# Side-chain swaps in a nanobody against a CBS domain protein

An arginine projects from a helix of the target, a CBS domain-containing protein from Rhodobacterales, and meets both a glutamate and a phenylalanine of the starting nanobody. Other charged residues surround it, and a hydrophobic patch spans nearby strands and loops. All structures and binding effects described here are computed, not measured.

Target: MRDVHQIMQSDVTIITPDTTAQAVAALMQARNIGFVPVCENRRPVGVVTDRDIVLRLMCRTGLGADMSVGQIMSEPVITCRADDSISHGAGIMGDYQIRRLIVCDDDGQIVGILSLGDIARDVCEKTAGETLGEIVEFR

Starting nanobody: QVQLQESGGGLVQAGGSLRLSCKASGIILSHYETTWYRQAPGKERELVALIFATGFIETVDSVKGRFTISRDNVQNTVYLEMNNLKPEDTAVYYCNADNGYFDADYWGQGTQVTVSS

Here is the predicted structure of the unmutated complex.
């Protein structure tokens, strides 16, 4: 079974707790992302989603944009290790009913994000390869 | 199973007070943003007050100074203390627990608050 680090997104946009809600919303728009890890010294302390931003902004009638991410972020942070198996990562997603895991190294520093889409794409590529191999074998 | 149960509503005279409770089972409310909404007849549902998982609180201007949201983590319950009630506060009050990371959105059944003049 392949490891998490082989399929994860390693180019991760991260922010700090003092980042404003306005700044993270702009970042989400600019990078076309809906999930941003919040880190202190590269250690994850929370997450912010586009859903979190929408709800916060709506409740303040446009007055919450300068609140910090550290005030509004989601907790707890759910992580796995870079050398975990993909099936272990998928198990964590199922147990917590989440679509994304923060991937950390042995020192607890963020090295990537594993998504349900990453796992689904890996499964799809494996299935396509197996189907092609069966066609060749029958010929 | 996740359940949010509101209680504490009722009929009260203008100027009076009520305390609403939202007790949760199946989740830990301190991991969720908990929000009180209200919906008056013929009107859209509106946010009243919320408490973030981090413990930070926001209250809408129309009830600021009169309503206070709080959370008791031991009882897994969020409260709405409503003081100096006005007839325009008459509505069904709903508790919502939300966490965008868990992709979770839970609602209670609501509790009626009626403020007579």
């Amino acid at each position: 079974m392949r490891d998490v680090h082989q399929i994860m997104q390693s180019d991760v946009t991260i922010i700090t707790p003092d980042t404003t809600a306005q700044a993270v919303a702009a970042l989400m728009q600019a990078r076309n992302i809906g999930f941003v890890p919040v880190c202190e010294n590269r250690r994850p302390v929370g997450v912010v989603t586009d859903r979190d931003i929408v709800l916060r902004l709506m409740c303040r009638t446009g007055l919450g944009a300068d609140m910090s991410v550290g005030q509004i972020m989601s907790e707890p942070v759910i992580t796995c290790r870079a050398d975990d198996s993909i099936s272990h990562g998928a198990g964590i997603m199922g147990d917590y009913q989440i679509r994304r895991l923060i991937v950390c190294d042995d020192d607890g520093q963020i090295v990537g994000i594993l998504s349900l889409g990453d796992i689904a794409r890996d499964v799809c590529e494996k299935t396509a390869g197996e189907t092609l191999g069966e066609i060749v074998e029958f010929r | 199973q996740v359940q949010l149960q509101e209680s504490g509503g009722g009929l009260v005279q203008a100027g009076g007070s009520l305390r609403l409770s939202c007790k949760a089972s199946g989740i830990i409310l301190s991991h969720y943003e908990t929000t009180w909404y209200r919906q008056a007849p013929g009107k859209e549902r509106e946010l009243v007050a919320l408490i973030f998982a981090t413990g930070f609180i926001e209250t809408v201007d129309s009830v600021k100074g009169r309503f206070t949201i709080s959370r008791d983590n031991v009882q897994n319950t969020v409260y709405l203390e409503m003081n100096n009630l006005k007839p325009e506060d008459t509505a069904v009050y709903y508790c919502n627990a939300d966490n965008g990371y868990f992709d979770a959105d839970y609602w209670g059944q609501g509790t009626q608050v009626t403020v007579s003049s």

Numbering runs sequentially along each chain, not by an antibody scheme. Each variant is built on and compared with the reference, the best design so far.

## D98E

Binder D98, in CDR3, forms a salt bridge with target R51, rests against L55 and lies near the like-charged D52. D98E is predicted to leave the binder about as potent as the reference, and is not kept.

The longer glutamate only grazes target L55. The R51 bridge disappears, as does one between binder E58 and target R60. Relief of repulsion from D52 may offset these losses.

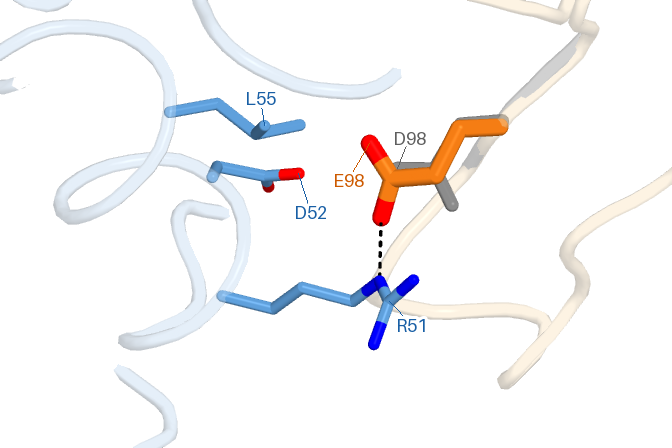
D98E is shown with target R51, D52 and L55, with the old side chain gray, the new one orange and target residues blue. The close-ups each come from a single predicted structure, whose polar contacts are dashed; a bond that most other predictions lack is treated as absent in the text.

## G100T/Y101L

In CDR3, the backbone of binder G100 hydrogen-bonds to target D52. Binder Y101 lies against target F35, V47, I78 and I98 and hydrogen-bonds to the backbones of I78 and R100. The predicted effect of G100T/Y101L on binding is detrimental.

No reliable pose emerges. Leucine lacks tyrosine's ring and hydroxyl, and threonine restricts the backbone more than glycine, so either swap could be responsible.

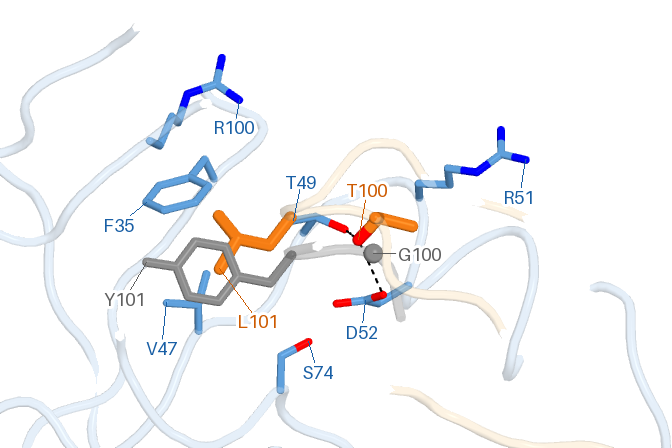
G100T/Y101L is shown with target F35, V47, D52 and R100.

## F56N/D103Y

Binder F56, in CDR2, contacts target Q71, while binder D103, in CDR3, just reaches target R99. Variant F56N/D103Y has lower predicted affinity than the reference.

Its placement on the target is uncertain. Lost aromatic packing at position 56 and added bulk at 103 are both plausible causes.

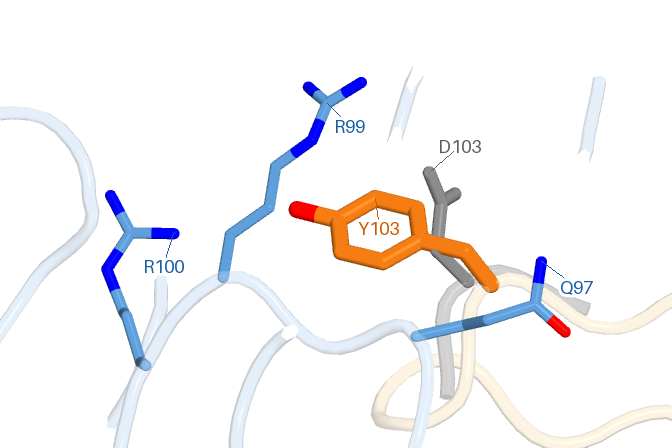
D103Y is shown with target Q97, R99 and R100.

## D103N

This swap removes the charge of binder D103, at the fringe of target R99, while preserving its size. The computed verdict on binding is neutral, and the reference stands.

Asparagine brushes target Q97 and R99, and binder E58 loses its bridge to target R60. The charge at this peripheral position appears to matter little.

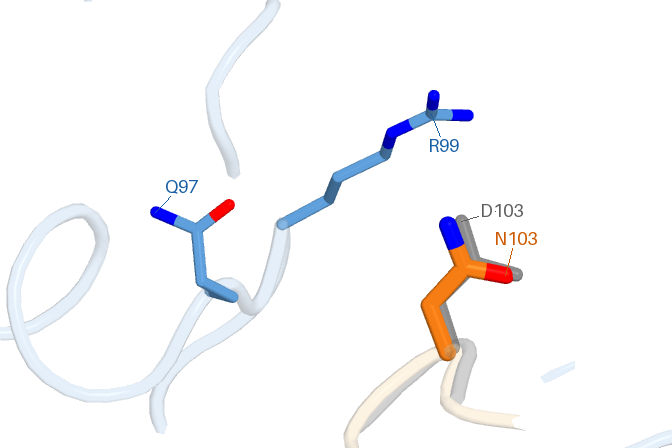
D103N is shown with target Q97 and R99.

## F52I/N99H

Binder F52, in CDR2, sits against target R56, M67 and I72. Binder N99, in CDR3, lightly touches target D52, S74 and E75. If F52I/N99H is applied, binding is expected to go down.

The complex cannot be modelled with confidence. Isoleucine may cover less surface than the flat ring, or histidine may crowd its surroundings, but the two effects cannot be separated.

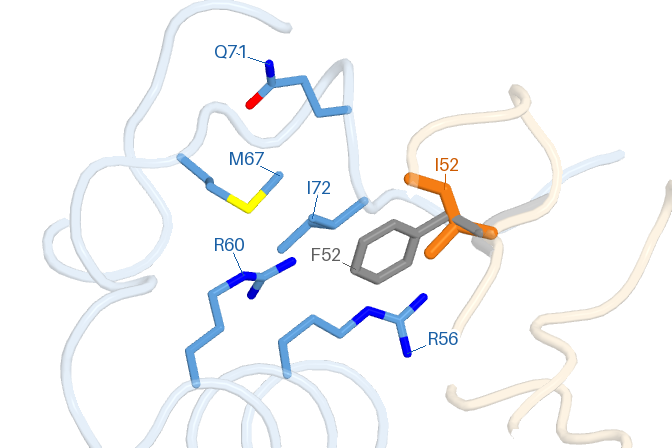
F52I, laid onto the reference pose, is shown with target R56, M67 and I72.

## N99I/D105S

Both swaps fall in CDR3, where binder N99 skims target D52, S74 and E75, and binder D105 forms a salt bridge with target R51. The prediction for N99I/D105S is that it binds worse.

The new contacts are unresolved. Serine cannot supply the charge that paired with R51, and a branched hydrocarbon may suit the polar surroundings of position 99 poorly.

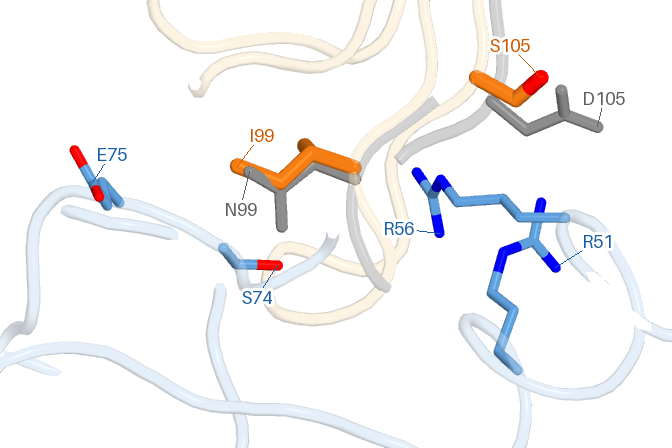
N99I/D105S is shown with target R51, R56, S74 and E75.

## Y101D

Aspartate replaces binder Y101, whose ring covers target F35, V47, I78 and I98. The modelling suggests that Y101D renders the binder less potent than the reference.

No dependable binding geometry is found. A short, charged side chain probably cannot fill this hydrophobic patch, and stripping water from it is costly.

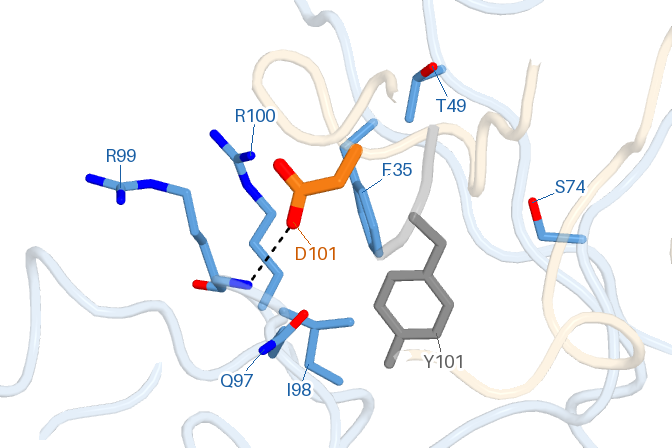
Y101D is shown with target F35, S74, I98 and R100.

## L50I

Binder L50, in CDR2, has no persistent contact with the target. The computed effect of L50I on binding is neutral, so the starting design remains the reference.

Isoleucine likewise finds no steady partner, which probably explains the tolerance. The bridge from binder E58 to target R60 again vanishes without evident cost, suggesting that it contributes little.

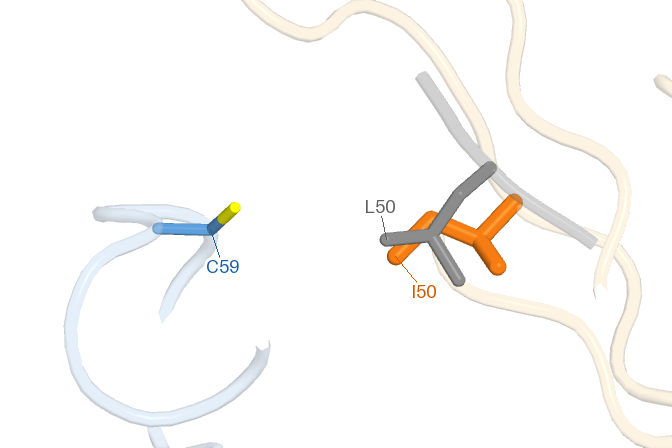
L50I is shown with target C59.

## N99S

Serine shortens binder N99, which makes glancing contact with target D52, S74 and E75. Variant N99S has higher predicted affinity and becomes the reference.

Serine itself only brushes target R51, D52 and S74. Binder L47 gains contact with target R60, and binder Y101 with target S74. The E58 bridge is lost, along with the hydrogen bond from Y101 to the backbone of target R100. A smaller polar residue may let CDR3 settle better, though the contacts give no clear explanation.

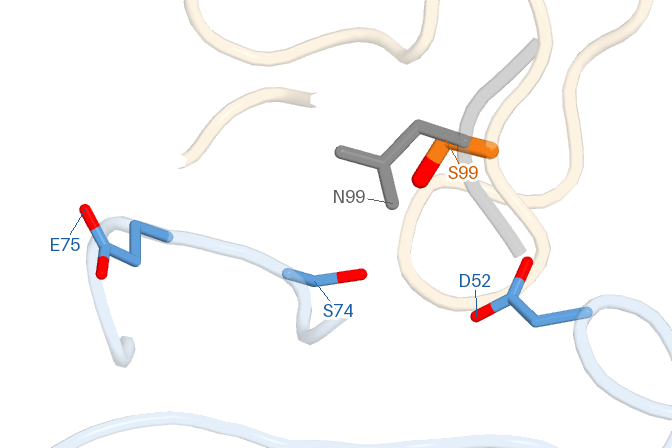
N99S is shown with target D52, S74 and E75.

## G100Y

Binder G100 has no side chain and meets target D52 through a backbone hydrogen bond. Evaluated for its predicted effect on binding, G100Y is favorable, and it joins N99S in the reference.

Tyrosine lies along target R51, D52, L55 and R56. Binder D98 gains a backbone hydrogen bond with target R56, and binder F102 reaches target I78, while CDR2 gives up contacts with target M67 and E75. Covering the helix face, where arginine stems and leucine offer nonpolar surface, probably outweighs those losses.

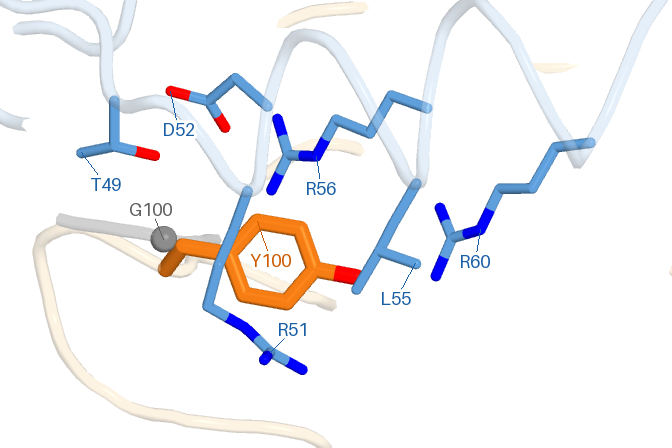
G100Y is shown with target R51, D52, L55 and R56.

## F102P

Binder F102, in CDR3, nestles against target P76, I78 and I98. With F102P applied, binding is predicted to fall sharply.

The variant has no trustworthy pose. Proline removes the aromatic ring and constrains the backbone, so it may both uncover hydrophobic surface and displace the binder's adjacent tyrosines.

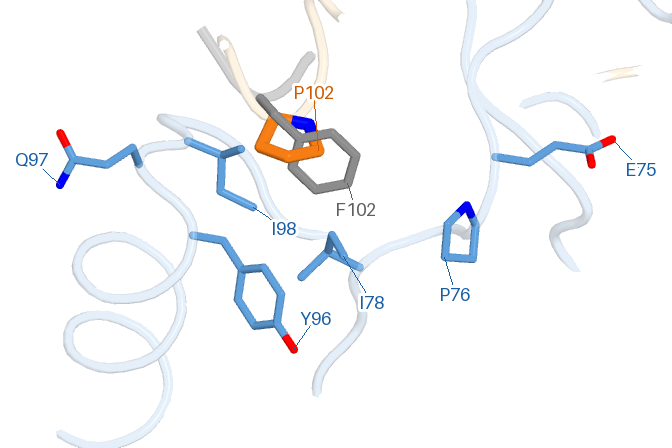
F102P is shown with target P76, I78, Y96 and I98.

## E33Q/F52Y

In the current reference, binder E33 in CDR1 forms salt bridges with target R56 and R60, and binder F52 touches target L63 and I72. E33Q/F52Y is expected to bind about the same, and is not carried forward.

Glutamine hydrogen-bonds to target R56, while tyrosine keeps the I72 contact and hydrogen-bonds to R60. Binder E58 regains target M67, but binder D98 loses its backbone bond with target R56, and binder D103 loses a salt bridge with target R99. The gains and losses may roughly cancel.

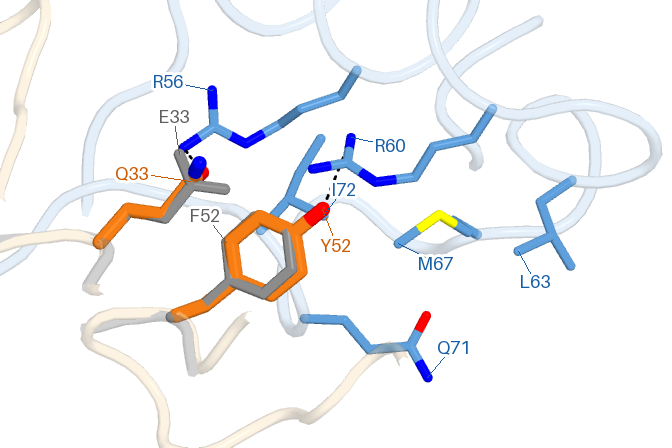
E33Q/F52Y is shown with target R56, R60, L63 and I72.

## Y100L

Leucine replaces binder Y100, which spans target R51, D52, L55 and R56. Y100L is predicted to make the binder less potent than the reference.

Leucine touches the same residues, but the backbone hydrogen bond between binder D98 and target R56 is lost. The broader tyrosine ring may fit the helix more closely or support the loop better.

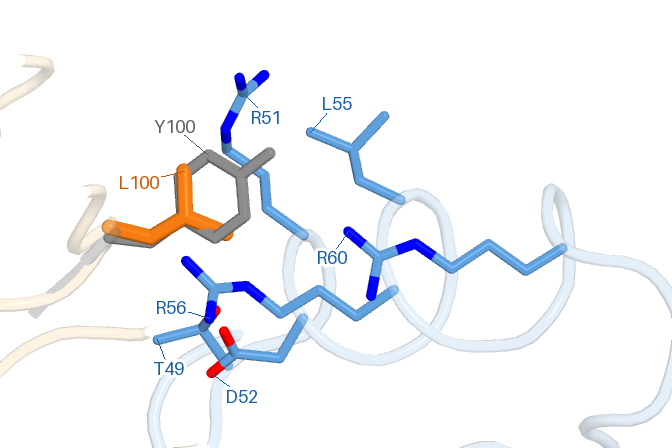
Y100L is shown with target R51, D52, L55 and R56.

## Y101T

Binder Y101 now contacts target F35, V47, S74, I78 and I98 and hydrogen-bonds to the I78 backbone. The modelled effect of Y101T on binding is strongly detrimental.

The binder cannot be placed reliably. Threonine has a hydroxyl but little reach. Since both it and aspartate fare poorly, loss of the long aromatic side chain is the likely common cause.

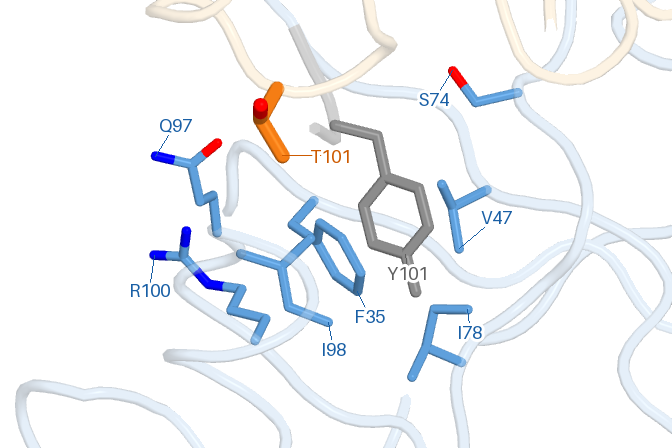
Y101T, laid onto the reference pose, is shown with target F35, V47, I78 and I98.

## E33L/A53E

Binder E33 pairs with target R56 and R60, while binder A53, in CDR2, only grazes target M73 and E75. Variant E33L/A53E has far higher predicted affinity than the reference, and both swaps are kept.

Leucine rests against target R56 and R60, and the new glutamate forms a salt bridge with R56 and contacts S74. In effect, the negative charge moves from CDR1 to CDR2. This may satisfy both the charged tip and the hydrocarbon stem of R56, although neither swap is tested alone.

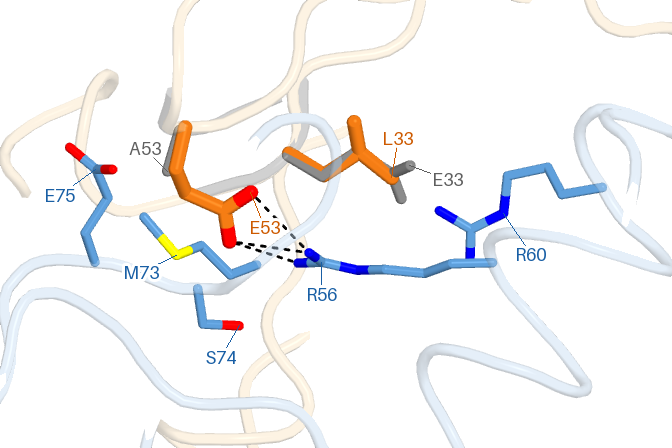
E33L/A53E is shown with target R56, R60, M73, S74 and E75.

## The final design: E33L/A53E/N99S/G100Y

The best design overall carries these four swaps. It is predicted to bind far better than the starting nanobody, and its interface is modelled with confidence.

Final nanobody: QVQLQESGGGLVQAGGSLRLSCKASGIILSHYLTTWYRQAPGKERELVALIFETGFIETVDSVKGRFTISRDNVQNTVYLEMNNLKPEDTAVYYCNADSYYFDADYWGQGTQVTVSS

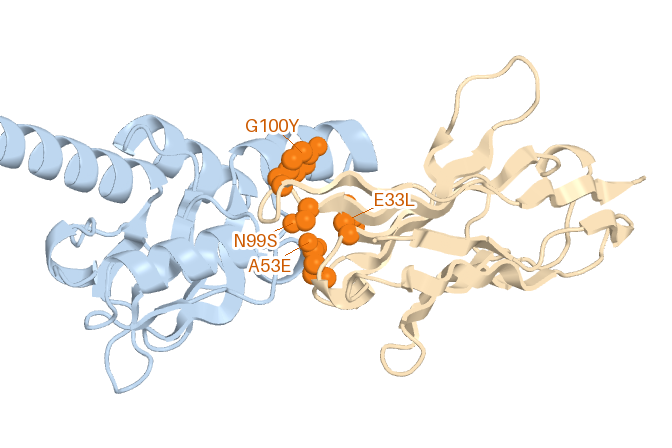
The final complex is shown with the target pale blue, the binder pale orange and the side chains that differ from the start as orange spheres.

## What this target wants from a binder

The predictions favor an aromatic run in CDR3. Binder Y100 covers the target helix from R51 to R56 and outperforms glycine and leucine. Binder Y101 occupies the patch formed by target F35, V47, I78 and I98 and bonds to the I78 backbone. Binder F102 extends that cover to target P76 and Y96. Just before this run, at binder position 99, a small serine is preferred to asparagine.

Around target R56 and R60, the favored design combines acidic partners, binder E53 and D98, with nonpolar contact from binder L33, L47 and L50. The evidence supports L33 and E53 only as a pair. Binder F52, T54 and F56 complete the interface over target L63, M67, Q71 and I72.

The clearest changes to avoid in the binder are short polar or charged residues at 101 and proline at 102. Removing the rings at 52 or 56 also looks risky, though each loss is tested only alongside another swap. Conservative swaps at 50, 98 and 103 bring no predicted gain, and several salt bridges appear more dispensable than the aromatic packing of CDR3.